The target, a DUF3000 domain-containing protein from Micrococcales: MLLYDPMEPEPWGGRFRIVCFAQAPLETDIGLDPFLADVAWSWLVDALDARGANYVAASGTATKILSTGFGELARQGDGAQIELRASWTPLDAGIAAHVEGWSELLCMLAGLPPRSEGVTALPRRRSDRG

The starting design, an 84-residue minibinder: MRTLRAEITRRRLSDDFYAVTINLYIDGNVSFTMAFLIADDDDDPDRIDDLLRTVIETVRRLAERLGAELAMTISFAISRSASQ

The two are predicted to dock like this:
Amino acid sequence: MLLYDPMEPEPWGGRFRIVCFAQAPLETDIGLDPFLADVAWSWLVDALDARGANYVAASGTATKILSTGFGELARQGDGAQIELRASWTPLDAGIAAHVEGWSELLCMLAGLPPRSEGVTALPRRRSDRG
Amino acid sequence: MRTLRAEITRRRLSDDFYAVTINLYIDGNVSFTMAFLIADDDDDPDRIDDLLRTVIETVRRLAERLGAELAMTISFAISRSASQ
């Protein structure tokens, strides 16, 4: 749902807010990274800032979803996802920077590496012994 | 290789404003939605066309960067007072 803001940024002629929702699957070890949510938020903010997007009142949440299968074999069912919800208020008519900024976030989510330095200590447990 | 499916819709919400929504799906499992609520009281039909053009170009560039096949759907015509 869009938020309508009567305090309009004049250049675009619209009193509006940009609302984004992004969802991507993750490798399970990345889903255990305690810094993942902070990293995802930083990607969005950095992508917008690097493109010179002018905005205020950025807010959002990053939610990690870890799922574990039970019973039948849910061995391939174990999974992790990240959901990023974000919104911000553009200050001028430079909407291209906002659109390109979120497309950069999508590229990062689609190519996110499966490793996390916070947990490289070792997967000492072993699934490879199977 | 990869696929990018994009759906761009425009819907009038009231006499005073409408929404432009972009939904993207990459490989069927990464999804993204961005929505703009646009006030119609200082309507400039060229401004709406510019928004749509910018979105379409950005989606095309995104597909190129991802090496993805692009399927794009635009669900309705742009409404303009000058076209009446």

The binder's third strand pairs with a target strand through backbone hydrogen bonds to Val19, Phe21 and Gln23. Its second strand and first helix help cover the target helix running from Ile95 to Ala110, which presents hydrophobic Val99, Trp102 and Leu106 beside acidic Glu100 and Glu104. All structures and outcomes here come from a structural model, so they are plausible predictions that no experiment has verified.

## Mutant 1: S31K/D42P/T58I

In the binder, Ser31 pairs with the target's Gln23, loop residue Asp42 has no lasting contact, and helical Thr58 rests against the target's Val99 and Glu100. The combination is predicted to be helpful and becomes the current lead. Lys31 keeps the backbone bond, Pro42 stays clear, and Ile58 keeps threonine's partners. Isoleucine may suit the nonpolar Val99 better, though no mutation is tested alone.

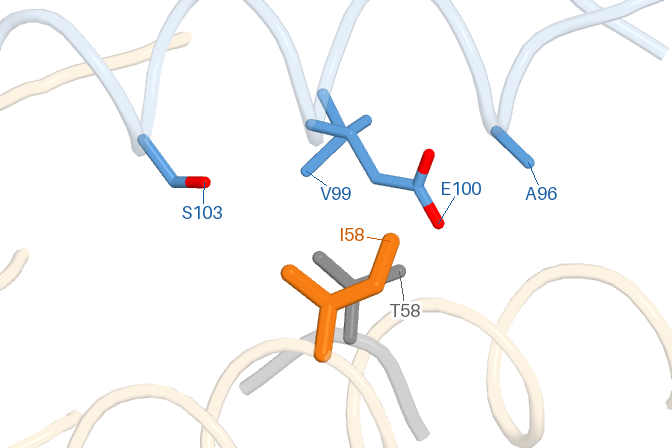
T58I near the target's Val99 and Glu100, with the old side chain gray, the new one orange and target residues blue. In every panel, a dashed line is a polar contact in that particular model; the description keeps to bonds found in a majority of the models.

## Mutant 2: F17Y/I22V/L24I/L51F

On the second strand, Phe17 touches the target's Phe16, Leu24 touches its Leu106, and Ile22 has no steady partner; helical Leu51 meets target Ile95. This mutant ranks far lower. The binder shifts, Tyr17 loses Phe16, and Phe51 reaches it instead. Binder Met34 and Phe36 lose target Trp88 and Ile95, respectively, suggesting disturbed central packing.

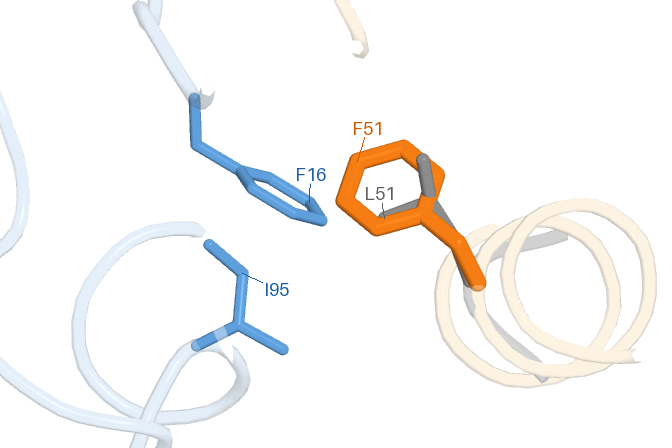
L51F with target Phe16 and Ile95, the old binder overlaid on the new pose.

## Mutant 3: I22T/F32W/L62I/R65F

Third-strand Phe32 nestles among the target's Ala22, Trp102, Leu105, Leu106 and Leu109. Helical Leu62 touches target Leu106, Arg65 forms a salt bridge with target Glu104, and Ile22 lacks a steady contact. The calculation strongly disfavors the set and cannot place the binder reliably. Tryptophan may overfill the pocket, but any of the mutations could contribute.

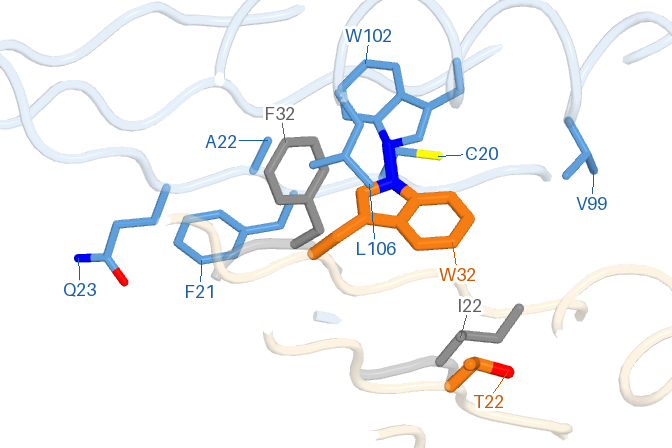
F32W and I22T near target Ala22, Trp102 and Leu106.

## Mutant 4: I58Y

Ile58 lies against the target's Val99 and Glu100. Tyrosine here is expected to hurt considerably. It retains only Val99, and binder Leu24 loses target Leu106. The ring is probably too bulky for the gap between the helices.

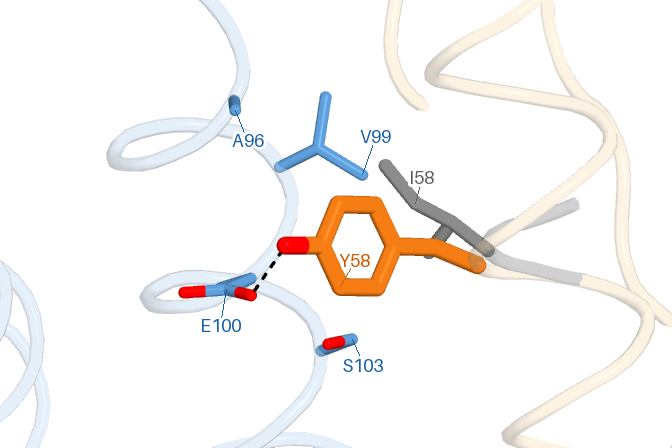
I58Y beside target Val99 and Glu100.

## Mutant 5: L66F

Leu66, late in the binder's first helix, touches the target's Leu112. The mutation is predicted to be very harmful. Phe66 meets target Cys107 and Ala110 instead, while binder Met34 loses target Val99. Accommodating the ring may loosen packing elsewhere.

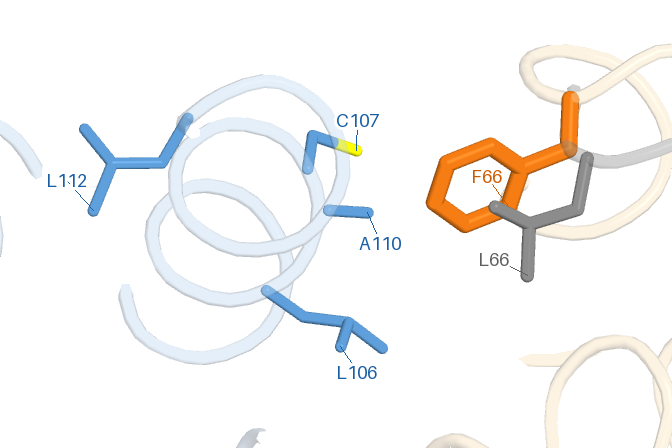
L66F among target Cys107, Ala110 and Leu112.

## Mutant 6: F36N

Third-strand Phe36 covers the target's Ile18 and Ile95. With asparagine, the design ranks much lower. The small polar side chain only grazes those isoleucines, probably leaving a hydrophobic patch poorly covered.

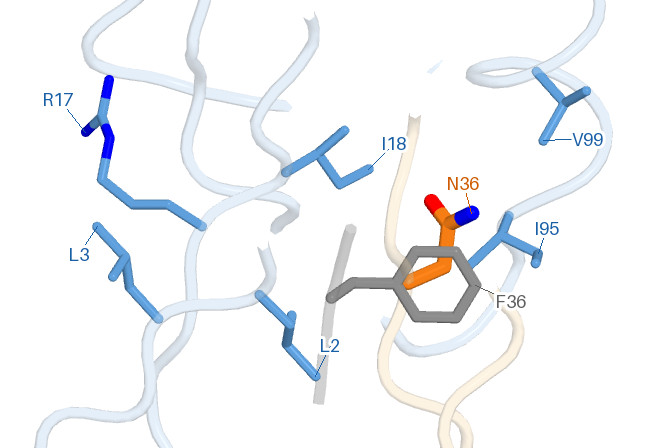
F36N near target Ile18 and Ile95.

## Mutant 7: I26L

Ile26, on the second strand, contacts the target's Leu106. The calculation favors leucine, and this mutant becomes the current lead. Leu26 only brushes Leu106 and Ala110, but binder Lys31 gains target Phe21 and binder Leu62 gains target Ser103. The benefit may come from neighbors settling more closely.

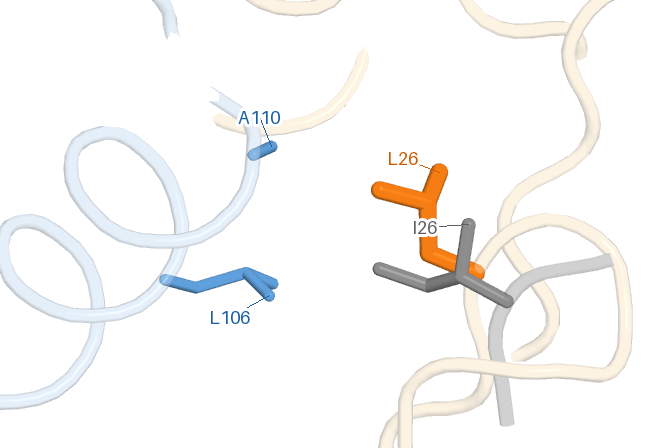
I26L beside target Leu106 and Ala110.

## Mutant 8: L66W

Leu66 still rests on the target's Leu112. Tryptophan is expected to hurt badly. It moves onto target Leu106 and Cys107, while binder Ile22, Lys31 and Leu37 each lose a contact. As with phenylalanine, an aromatic ring seems too large here.

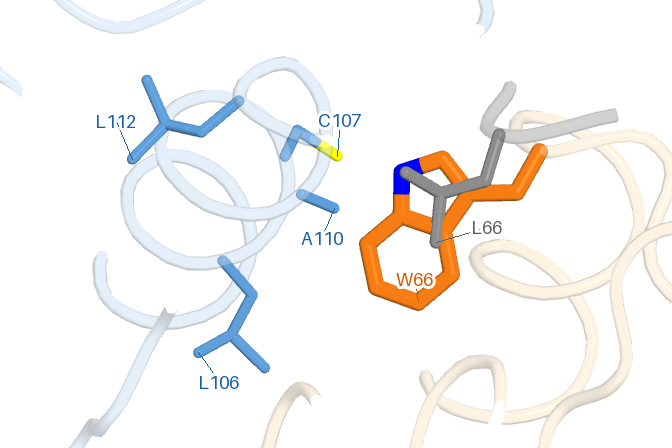
L66W among target Leu106, Cys107 and Leu112.

## Mutant 9: L37P

Leu37, on the third strand, touches the target's Phe16. Proline is predicted to be harmless but no improvement, so leucine stays. Pro37 keeps Phe16 and adds target Leu3. Proline cannot donate a backbone hydrogen bond, but this position lies beyond the main strand pairing, which may explain the tolerance.

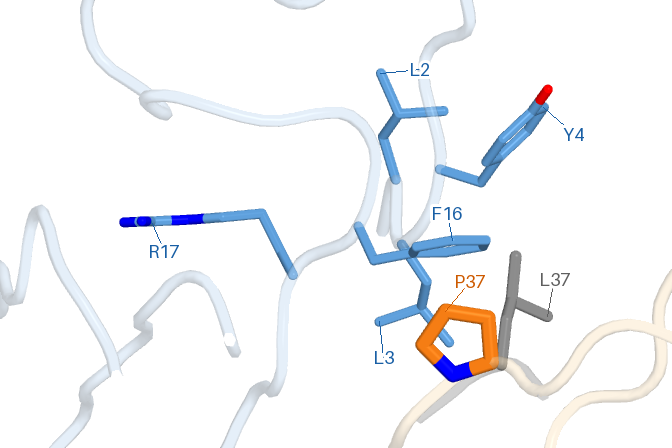
L37P near target Leu3 and Phe16.

## Mutant 10: V30L

Val30, early in the third strand, sits against the target's Ala24. Leucine is heavily disfavored. The binder shifts, Leu30 merely skims target Gln23, and neighboring Asn29 loses target Pro25. Valine branches at its beta carbon, a shape that suits strands, and losing that branch may unsettle this end of the pairing.

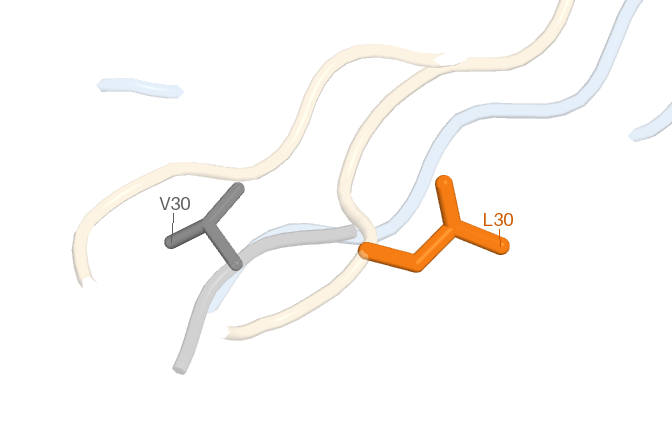
V30L, with the old binder overlaid on the new pose and no target residue near enough to draw.

## Mutant 11: F17H/I22S/F32E

Phe17 now has no steady partner, Ile22 touches the target's Val99 and Trp102, and Phe32 fills its hydrophobic pocket. The mutant ranks lower. His17 reaches target Tyr4 and Ser22 loses Val99. Glu32 hydrogen-bonds to target Trp102 and the Leu106 backbone, but those bonds may not repay the cost of burying a charge.

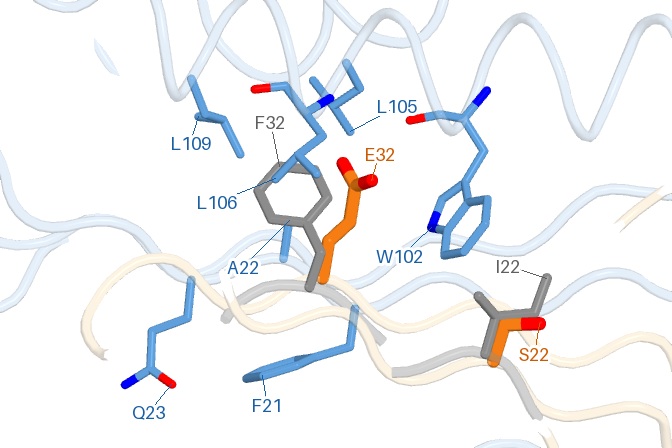
F32E and I22S near target Trp102, Leu105 and Leu106.

## Mutant 12: V30I/F32M/T33S/A35I

All lie on the third strand: Val30 touches the target's Ala24, Phe32 occupies the pocket by its Trp102, and Thr33 and Ala35 pair with its Phe21 and Val19. The set is expected to help and is carried forward as the current lead. Met32 keeps the pocket contacts, and the backbone bonds persist. Ile30 retains beta branching while also reaching target Leu106, Leu109 and Ala110, a plausible but unisolated source of the gain.

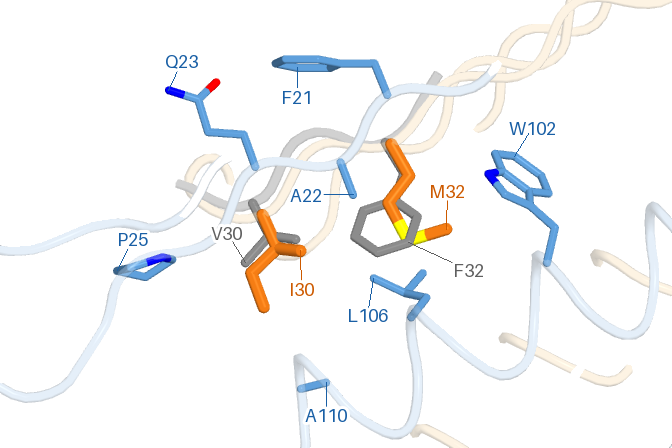
F32M and V30I near target Trp102, Leu106 and Ala110.

## Mutant 13: L51I/R61Y/L62Q/R65K

Along the binder helix, Leu51 touches the target's Ile95 and Ala96, and Leu62 its Ser103 and Leu106. Arg61 and Arg65 form salt bridges with its Glu100 and Glu104. The ranking is essentially unchanged, and the current lead stands. Ile51 and Tyr61 lose contact and both bridges disappear, while Gln62 hydrogen-bonds to Ser103. Lys65 also avoids arginine's close approach to the target's positive Arg51, so gains may offset losses.

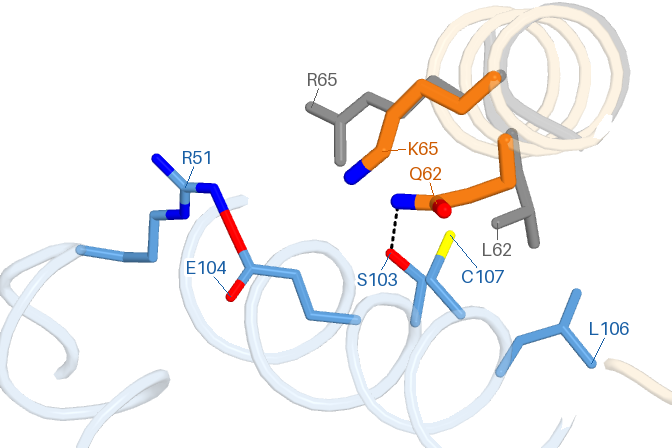
L62Q and R65K near target Arg51, Ser103 and Glu104.

## Mutant 14: R2K/I22V/L62F/R65E

First-strand Arg2 grazes the target's Ala110, Ile22 touches its Val99 and Trp102, Leu62 meets its Ser103 and Leu106, and Arg65 pairs with its Glu104. Together the mutations are predicted to be very harmful. Lys2, Val22 and Glu65 make no steady contact, while Phe62 adds target Cys107. Crowding by the ring or repulsion from Glu104 could contribute.

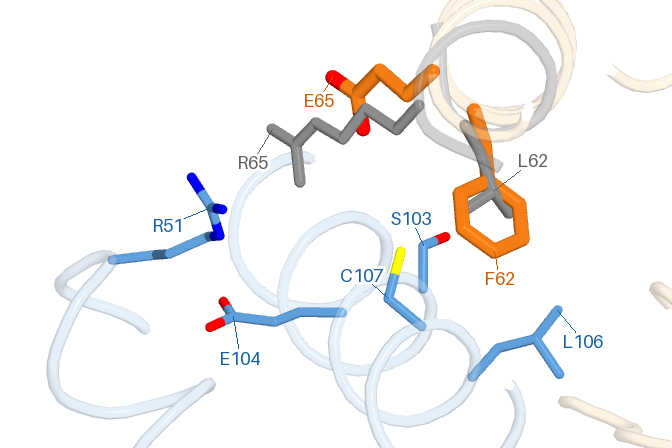
L62F and R65E near target Ser103, Glu104 and Cys107.

## Mutant 15: L26I

Leu26 now rests against the target's Leu106 and Ala110. Restoring isoleucine is disfavored. Ile26 keeps only Leu106, which binder Ile30 and Leu66 both lose. This agrees with mutant 7 and again suggests that leucine helps its neighbors fit.

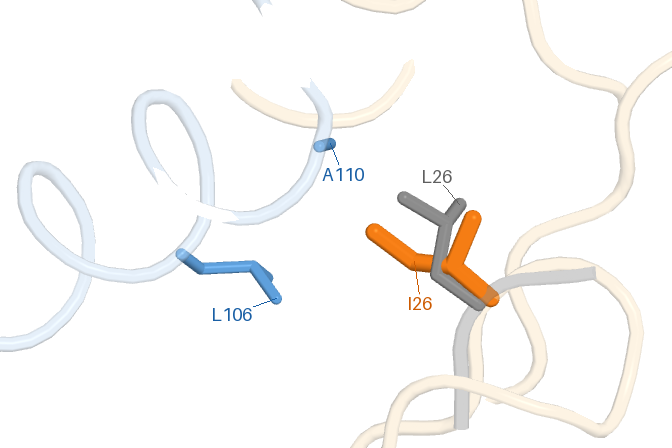
L26I beside target Leu106 and Ala110.

## Mutant 16: I30L/M34R/I58L

Ile30 spans the target's Ala24 and helix end, third-strand Met34 sits among its Ile18, Trp88, Val99 and Trp102, and Ile58 meets its Val99 and Glu100. This mutant ranks far lower, and no dependable binding arrangement emerges. Arginine would put a charge in a hydrophobic pocket, but Leu30 already fared poorly alone, so the cause is ambiguous.

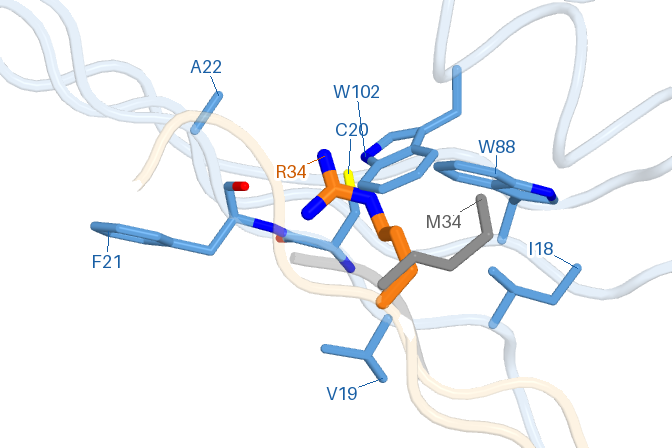
M34R near target Ile18, Trp88 and Trp102, with the mutant overlaid on the earlier pose.

## Mutant 17: F17N/N29I/M34A/L62A

Phe17 has no steady contact, Asn29 touches the target's Pro25, Met34 fills the pocket by its Trp88, and Leu62 meets its Ser103 and Leu106. The combination is expected to hurt. Asn17 brushes target Arg15 and Ile29 keeps Pro25, but Ala34 retains only target Trp102 and Ala62 loses contact. The alanines probably leave gaps.

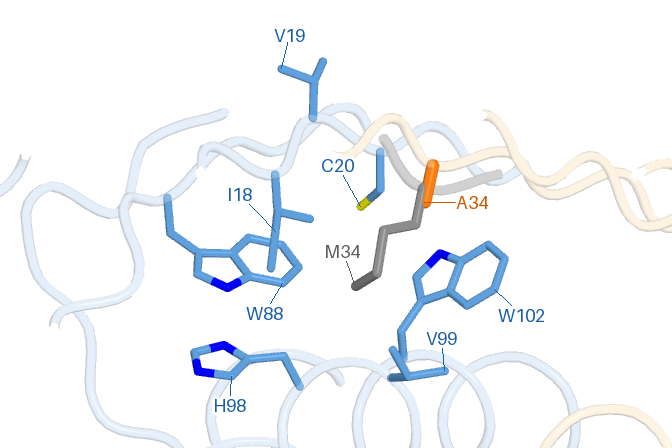
M34A near target Ile18, Trp88 and Trp102.

## Mutant 18: M34L

Met34 contacts the target's Ile18, Trp88, Val99 and Trp102. Leucine is predicted to be harmless, with no clear gain, so methionine stays. Leu34 preserves those contacts and adds target Cys20, suggesting that either medium-sized hydrophobic side chain fits.

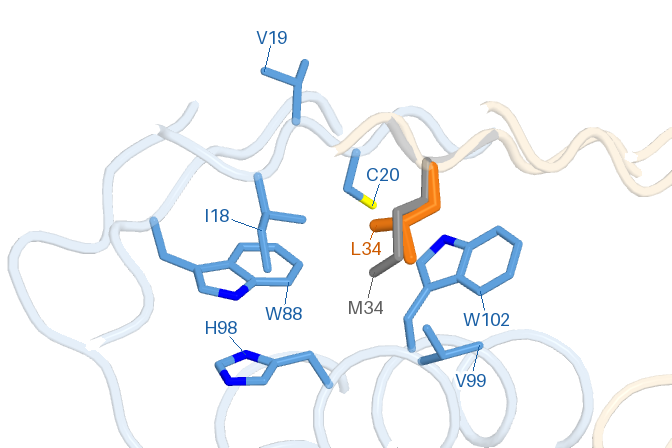
M34L among target Ile18, Cys20, Trp88 and Trp102.

## The final design

Mutant 12 is the best overall, carrying S31K/D42P/T58I, I26L and V30I/F32M/T33S/A35I. It ranks far above the start, with a confidently predicted interface.

Its sequence: MRTLRAEITRRRLSDDFYAVTINLYLDGNIKMSMIFLIADDPDDPDRIDDLLRTVIEIVRRLAERLGAELAMTISFAISRSASQ

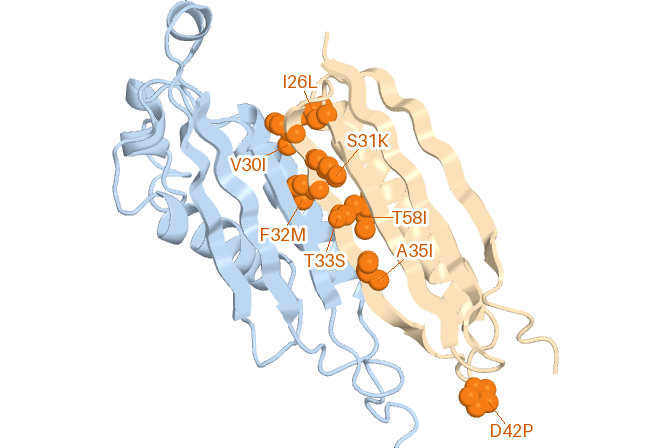
The final complex, with the target pale blue, the binder pale orange and side chains that differ from the start as orange spheres.

## What this target wants

The predictions favor a binder strand whose positions 31, 33 and 35 pair with the target's Gln23, Phe21 and Val19. Because these bonds use the backbone, they survive side-chain changes. The alternating positions need hydrophobic side chains: a beta-branched one at 30, methionine or phenylalanine at 32, methionine or leucine at 34, and phenylalanine at 36.

Against the target helix, the calculation favors aliphatic binder residues, notably Leu26, Ile58 and Leu66, with Ile22 and Leu24 helping cover target Trp102. The salt bridges from binder positions 61 and 65 appear replaceable, at least alongside other mutations.

The clearest things to avoid are aromatic rings at binder positions 58 and 66, leucine at 30, and a small polar residue at 36. Charges at 32 or 34 and alanine at 34 also look unfavorable, though that evidence comes only from combined mutations.